An aspartate sits on a helix in the middle of this binding site, an acidic side chain flanked by small residues and a nearby leucine. It belongs to a DUF6415 family natural product biosynthesis protein from an unclassified Streptomyces, and our partner for it is a 92-residue minibinder. Every structure and outcome here comes from computation, with no affinity measured.

The target, possibly one domain of the full protein: MSSTRADLNTGTALVTKVLVPYNQKPGEGEIAGLVDALLSHGEFLLADVAQVPEAAAALDDWHTLATGGPEDNPMGNWNYARGLARTIRTLHRVLVSRTGDRLAFVSRPGLPPLAPERAAGHPL

The starting binder: MRVIFGENFIRLRGTLGGETSIFYIPIKPIAEILVEELRNIGEELRDLVIGSEVEVSEETALRIVDVVAPPEIRENAREFVRRFYARLRRRR

A model of the two together, with the target as the first chain:
């Protein structure tokens, strides 16, 4: 099963919601929902990244998180969600880099965002 | 205590009496500089690479936490380590 651009945008939105400053922790129900969504999204990516050498370390991270589960406390669910999000972001970057290698190699420093998949605020 | 050194997180794992407790420390992937710092804090970490899983002493685990943990969770991670070893010492 291969990922599409729309699917990567969905995962990026999840990551953006999670990778906010530590003191902006969502409520526990929202964290649980984000964890479930991140796990589903990462599982969806597995076929696309399985044969990509640059993804191997992040794949190991994914499997460690997926088999280990969260800590048994509210901060533990937040840490777990953040670990999942960082891992998925790495997988996305690898997939985008490989697609970009086939399309164009134009270096564009300071690229402004054209369509925000992220909130208007700044990342961490 | 067993520690996994991932690209995107560090995992602390304590197992005692068949029960396993886990603490995740999400990290920014500046792995090579961080790996070099970690190799210098304990003999167990001399050959550390990303992806390693290593058994460490309490002292080394606490040093790992001090190097890798964000301020917001550092004391929680230190407490996790100390509680595990306090329980371990009581079992012996």
């Amino acid at each position: 099963m291969s990922s599409t651009r729309a699917d990567l945008n969905t995962g990026t939105a999840l990551v953006t919601k999670v990778l906010v400053p530590y003191n902006q922790k969502p409520g526990e129900g929202e964290i649980a929902g984000l964890v479930d969504a991140l796990l589903s999204h990462g599982e969806f990516l597995l076929a696309d990244v399985a044969q990509v050498p640059e993804a191997a370390a992040a794949l190991d991270d994914w499997h460690t998180l997926a088999t280990g589960g969260p800590e048994d406390n509210p901060m533990g669910n937040w840490n777990y969600a953040r670990g999942l999000a960082r891992t998925i972001r790495t997988l996305h970057r690898v997939l985008v880099s490989r697609t970009g290698d086939r399309l164009a190699f134009v270096s564009r420093p300071g690229l402004p965002p054209l369509a925000p998949e992220r909130a208007a605020g700044h990342p961490l | 205590m067993r520690v996994i050194f991932g690209e995107n997180f560090i995992r602390l794992r304590g197992t005692l009496g068949g029960e396993t407790s886990i603490f995740y420390i999400p990290i920014k992937p500046i792995a090579e500089i961080l790996v070099e710092e970690l190799r210098n804090i304990g003999e167990e970490l001399r050959d550390l690479v990303i992806g390693s899983e290593v058994e460490v002493s309490e002292e080394t685990a606490l040093r790992i936490v001090d190097v890798v943990a964000p301020p917001e969770i550092r004391e929680n991670a230190r407490e996790f380590v100390r509680r595990f070893y306090a329980r371990l010492r009581r079992r012996r």

That aspartate is the target's D61, and the binder's loop residues E7 and N8 both hydrogen bond to it. Binder F9 and R11 lie against the same helix, while Y24 and P26, on the next strand, cover a neighboring target loop and helix. Farther along, binder P70, E72 and I73 gather around target Y22. Each trial makes substitutions in the best binder so far, which we call the reference.

Predicted binding with F9I improves greatly. On the binder's second strand, phenylalanine packs against target D61, T64 and L65. Isoleucine keeps those contacts and adds target G83, suggesting that a compact, branched side chain fits between the helices better than a flat ring. F9I enters the reference.

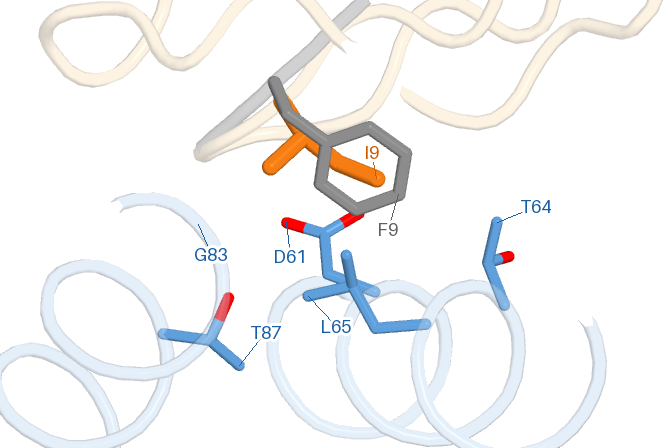
F9I beside target D61, T64, L65, G83 and T87, with the old side chain gray, the new one orange and the target's residues blue. In every panel, a dashed line is a polar contact in that particular model; only those that persist from model to model count as bonds in the text.

If we introduce K28P, we see much looser predicted binding. Lysine and proline alike only graze target R86 from this loop, but elsewhere binder I22 loses its packing on target G68, and F23 on target E71. Proline restricts the backbone, so it may shift the preceding strand in this design. We keep the reference.

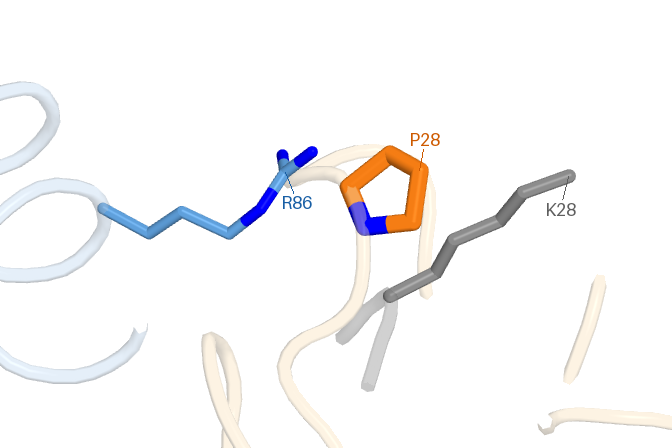
K28P with target R86.

The I33K variant, set against the reference, is predicted to be a far weaker binder. I33, in the binder's first helix, has no lasting contact with the target, yet the lysine variant cannot be placed reliably. The contacts don't explain this, and the change is dropped.

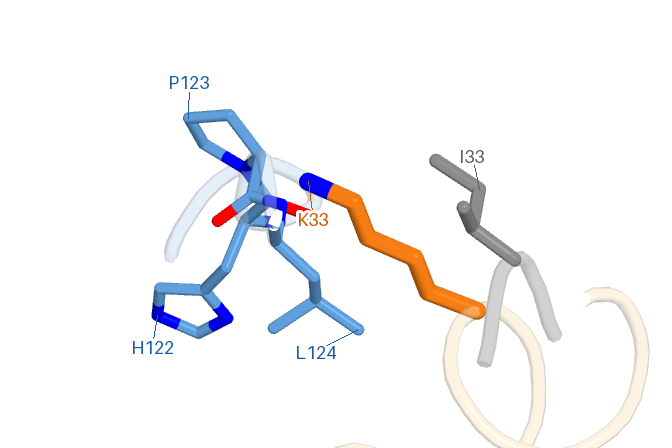
I33K, overlaid on the earlier design's pose, near target H122, P123 and L124.

Against the reference, I27L/I33G/V49T is predicted to leave a much poorer binder. The backbone of loop residue I27 hydrogen bonds to target R86 in the reference, while I33 and V49 make no consistent target contact. The variant has no dependable pose. Glycine in a helix could unsettle the fold, but we cannot separate the substitutions.

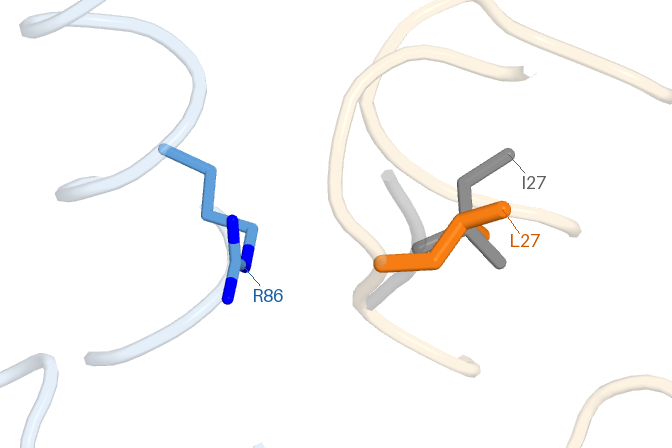
I27L with target R86.

F23L/I27K is worth a look, because it sharply impairs predicted binding. It removes the third-strand ring that rests on target E71 and puts a positive charge at the position bonded to target R86, itself positive. Either could matter, but with no trustworthy pose the cause stays open.

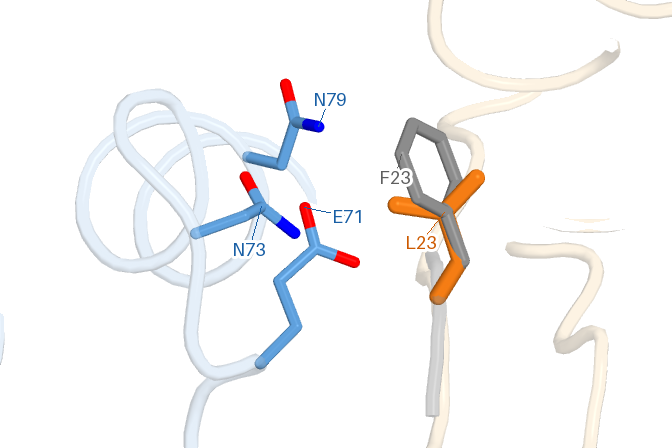
F23L, overlaid on the earlier design's pose, with target E71, N73 and N79.

Predicted binding with G6N/R11I worsens greatly. Binder G6 just brushes target D61 from its loop, and R11 lays its long side chain on target T64. The pair takes away both glycine's flexibility and arginine's reach, and the binding mode becomes uncertain.

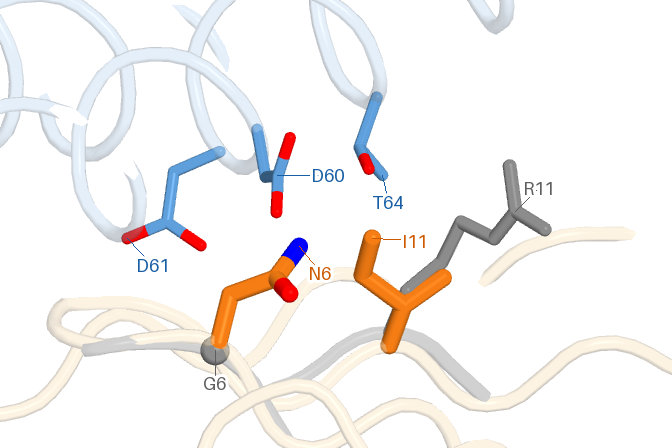
G6N/R11I, overlaid on the earlier design's pose, with target D60, D61 and T64.

With E7H/N8E, we see far looser binding in the prediction. In the reference, binder E7 hydrogen bonds to the backbone of target A58, while N8 bonds to target D61 and T90 and packs on R86 and T87. No reliable pose survives. Glutamate cannot donate hydrogen bonds as asparagine's amide does, and may be repelled by D61, though the histidine could also be responsible.

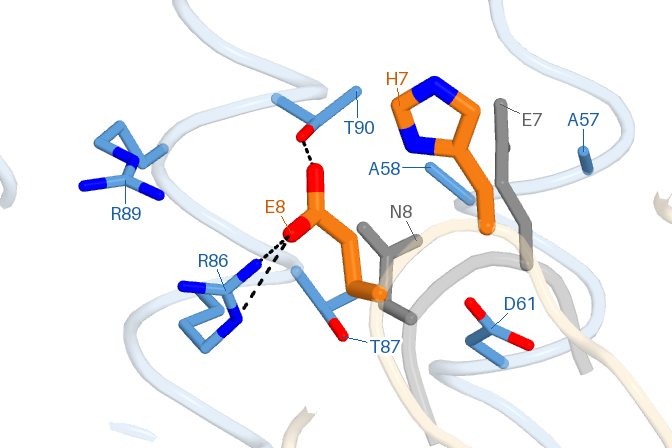
E7H/N8E among target A57, A58, D61, R86, T87, R89 and T90.

Set against the reference, Y24V/A31G is expected to bind far more weakly. Binder Y24 spreads over target L65, Y80 and the loop from G69 to E71, and hydrogen bonds to the G69 backbone. A31 has no regular target contact. The variant's placement is uncertain, plausibly because valine offers neither tyrosine's broad ring nor its hydroxyl, though the glycine is not tested separately.

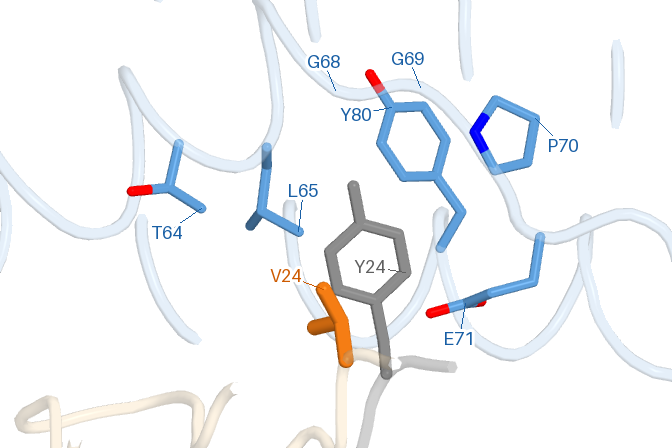
Y24V with target T64, L65, G68, G69, P70, E71 and Y80.

I4L/E32A is predicted to leave us with a better binder. On the first strand, I4 only skims target T64, whereas leucine packs against it. Helical position 32 makes no steady target contact either way. Some packing disappears: binder I22 on target G68, Y24 on target G69, and binder P70 on target Y22. Leucine's reach may account for the gain, but so may alanine's liking for helices. Both substitutions join the reference.

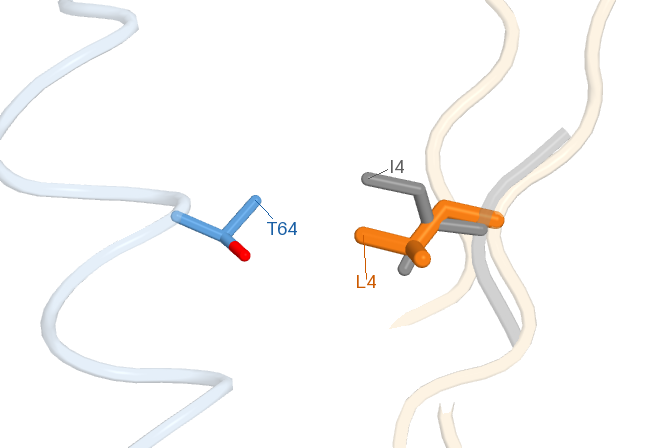
I4L with target T64.

E7L/P29F merits a look, because it severely impairs predicted binding. Leucine preserves the packing on target A57 and the backbone bond to D61, but cannot hydrogen bond to target A58. Phenylalanine gives up loop residue P29's faint contact with target T90. Removing the negative charge beside D61 does not rescue this pair, and the reference stands.

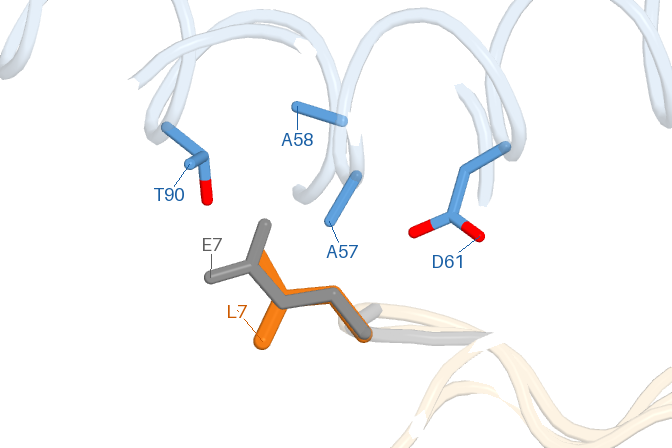
E7L with target A57, A58, D61 and T90.

Predicted binding with L16V/K28P/I33K improves. Second-strand position 16 and helical position 33 have no steady target contact before or after, and position 28 still only grazes target R86. Binder P70 regains target Y22, while Y24 stops packing on target P70. These shifts hardly explain the result. K28P and I33K each did badly alone in an earlier reference, so their effect appears to depend on the surrounding sequence. All of this trial's substitutions are carried forward.

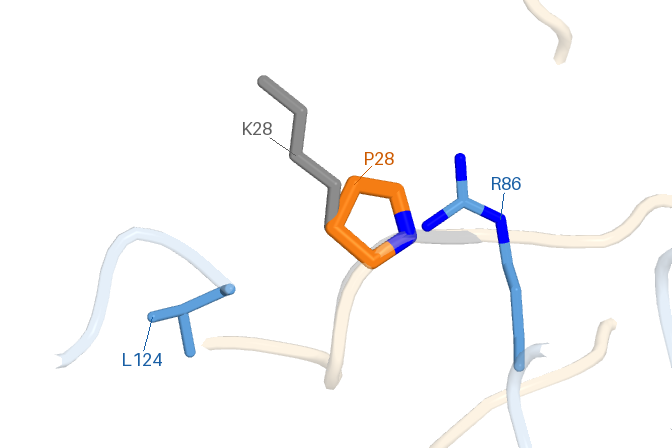
K28P with target R86 and L124.

If we introduce P29E, modelled binding loosens. Glutamate trades proline's light touch on target T90 for a salt bridge with target R93, and binder I73 picks up target M75 and N79. The added contacts don't explain the decline. Perhaps the loop needs proline's rigidity more than an ion pair, so P29 stays.

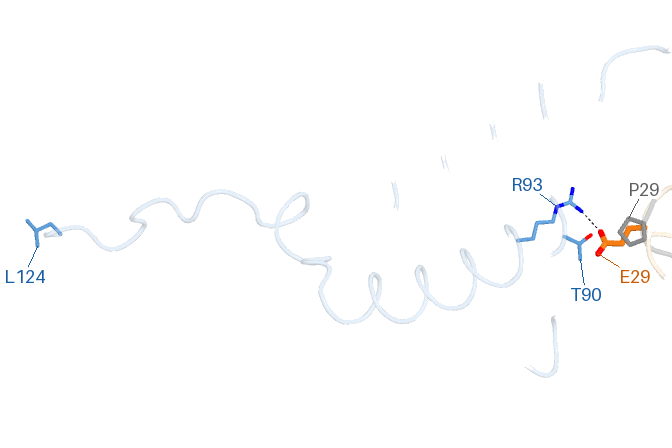
P29E with target T90, R93 and L124.

The I22V/F23T/P26T variant is predicted to be a far weaker binder than the reference. Along the third strand, the smaller residues at 22 and 23 still brush target E71 but lose their slight contact with target N73 and, for 23, N79. T26 keeps target R82 and G83 but loses proline's packing on N79. Together they seem to thin out the strand's coverage of the target.

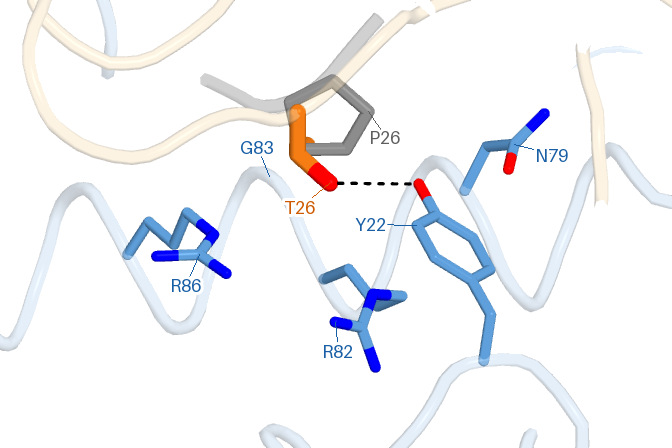
P26T with target Y22, N79, R82, G83 and R86.

Against the reference, G6R/F23L is predicted to leave a much poorer binder. Arginine forms salt bridges with target D60 and D61 and hydrogen bonds to the A57 backbone, while L23 retains only a faint contact with target E71. Meanwhile binder L4 comes off target T64, I9 off D61, and P26 off G83. The new polar contacts apparently don't make up for the lost packing.

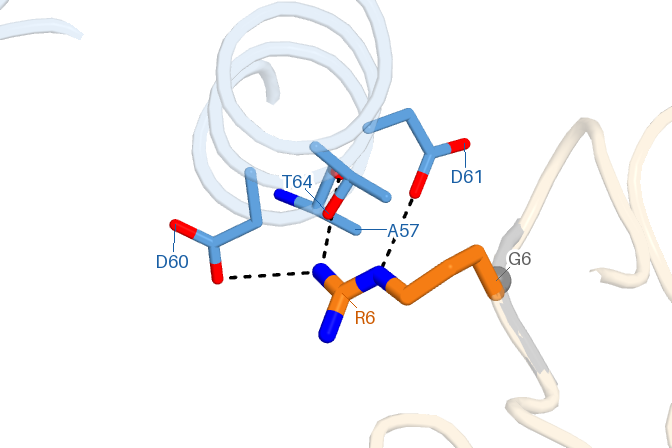
G6R with target A57, D60, D61 and T64.

R11L/P29A/I73T is worth examining, because it greatly impairs predicted binding. It alters separate patches at once: binder R11 on target T64, P29 near target T90, and loop residue I73 on target Y22. The resulting pose is too uncertain to say which matters.

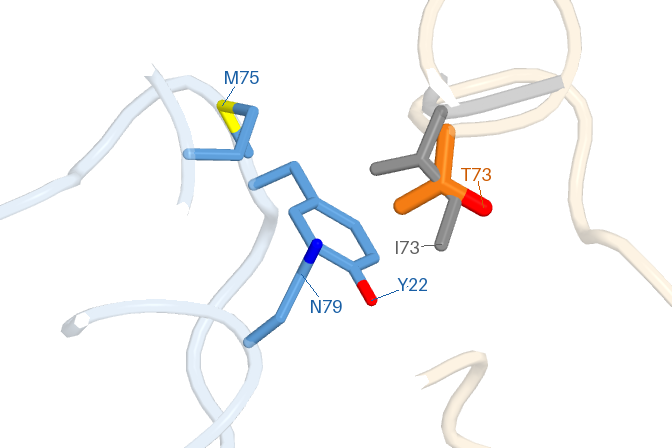
I73T, overlaid on the earlier design's pose, with target Y22, M75 and N79.

Predicted binding with E7W worsens greatly, and the binder no longer settles convincingly on the target. A bulky indole replaces the carboxylate that bonds to the backbone of target A58. It can no longer accept that hydrogen bond and may also crowd the loop.

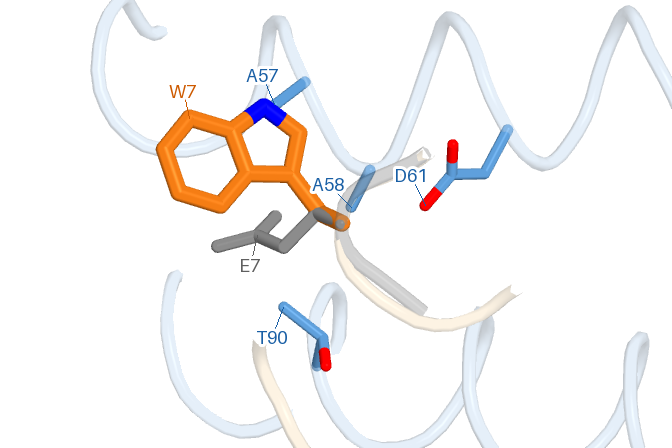
E7W, overlaid on the earlier design's pose, with target A57, A58, D61 and T90.

Introducing E7D gives much looser predicted binding. Aspartate keeps the packing on target A57, the backbone bond to D61 and the like charge beside it, but loses the bond to target A58. Binder Y24 gains a backbone bond to target N79, to little avail. Together with the other changes at position 7, this suggests that both glutamate's carboxylate and its length matter.

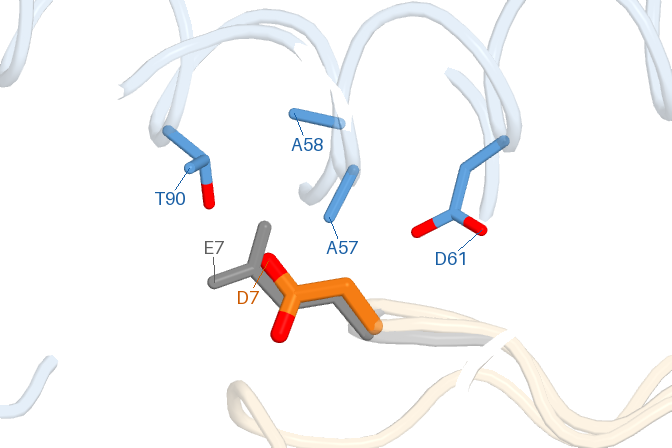
E7D with target A57, A58, D61 and T90.

The G6R variant, set against the reference, is predicted to bind far more weakly. Where glycine hardly meets the target, arginine packs on target D60 and D61 and forms a salt bridge with D61. Binder L4 and I9, however, both lose target T64. So G6R is harmful even without F23L, perhaps because a side chain here displaces the neighboring strands.

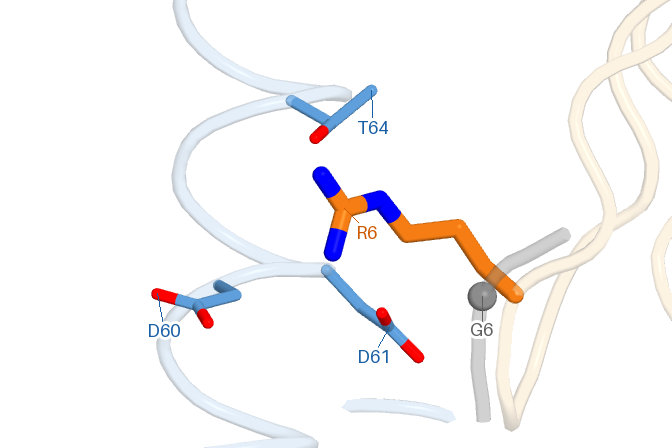
G6R with target D60, D61 and T64.

Y24N/P28V is predicted to leave a poorer binder. Asparagine keeps the hydrogen bonds to target G69 and E71 and adds another to E71, but gives up the ring's packing on target L65, E71 and Y80. Valine, like proline, only grazes target R86. Binder I22 gains target E71 and I73 gains N79, while I9 loses T64 and P26 loses G83. Hydrogen bonds seem an incomplete replacement for the ring, though P28V may contribute.

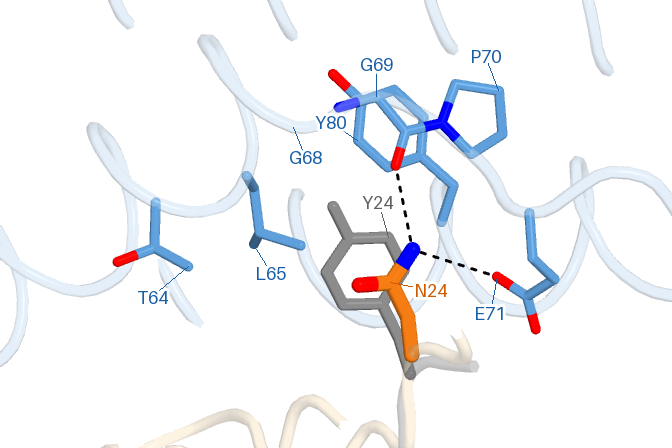
Y24N with target T64, L65, G68, G69, P70, E71 and Y80.

The best design overall carries I4L/F9I/L16V/K28P/E32A/I33K. It is predicted to bind far better than the start, with a confidently modelled interface.

Its sequence: MRVLFGENIIRLRGTVGGETSIFYIPIPPIAAKLVEELRNIGEELRDLVIGSEVEVSEETALRIVDVVAPPEIRENAREFVRRFYARLRRRR

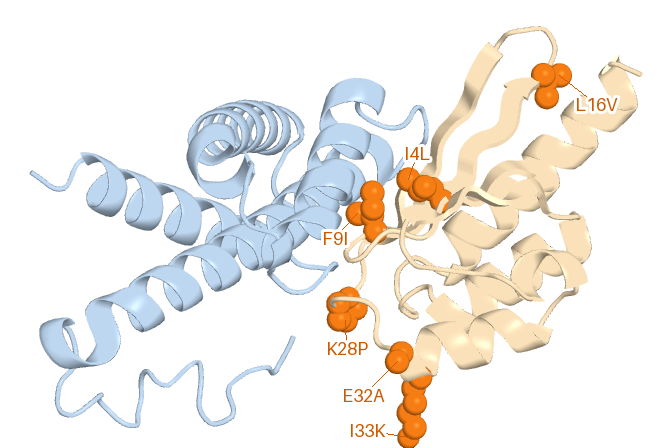
The final complex, with the target pale blue, the binder pale orange and side chains that differ from the start as orange spheres.

For this target, the predictions favor a binder that packs closely around D61, T64 and L65. The clearest preferences, from single substitutions, are isoleucine over phenylalanine at binder position 9, glutamate at 7 to reach the backbone of target A58, glycine over arginine at 6, and proline over glutamate at 29.

With evidence only from combined substitutions, they also favor leucine at binder position 4 and arginine at 11 against target T64, and asparagine at 8 to bond with target D61 and T90. The rest of the interface rests on tyrosine at 24 over target L65 and Y80, proline at 26 against target N79, R82 and G83, and the binder's P70, E72 and I73 around target Y22.

The predictions argue against shortening position 7 or making it hydrophobic, shrinking the third strand's side chains, and adding salt bridges at the expense of packing or loop rigidity. They support P28 and K33 only in the combination found here, so substitutions at the margins need judging in the full sequence that will carry them.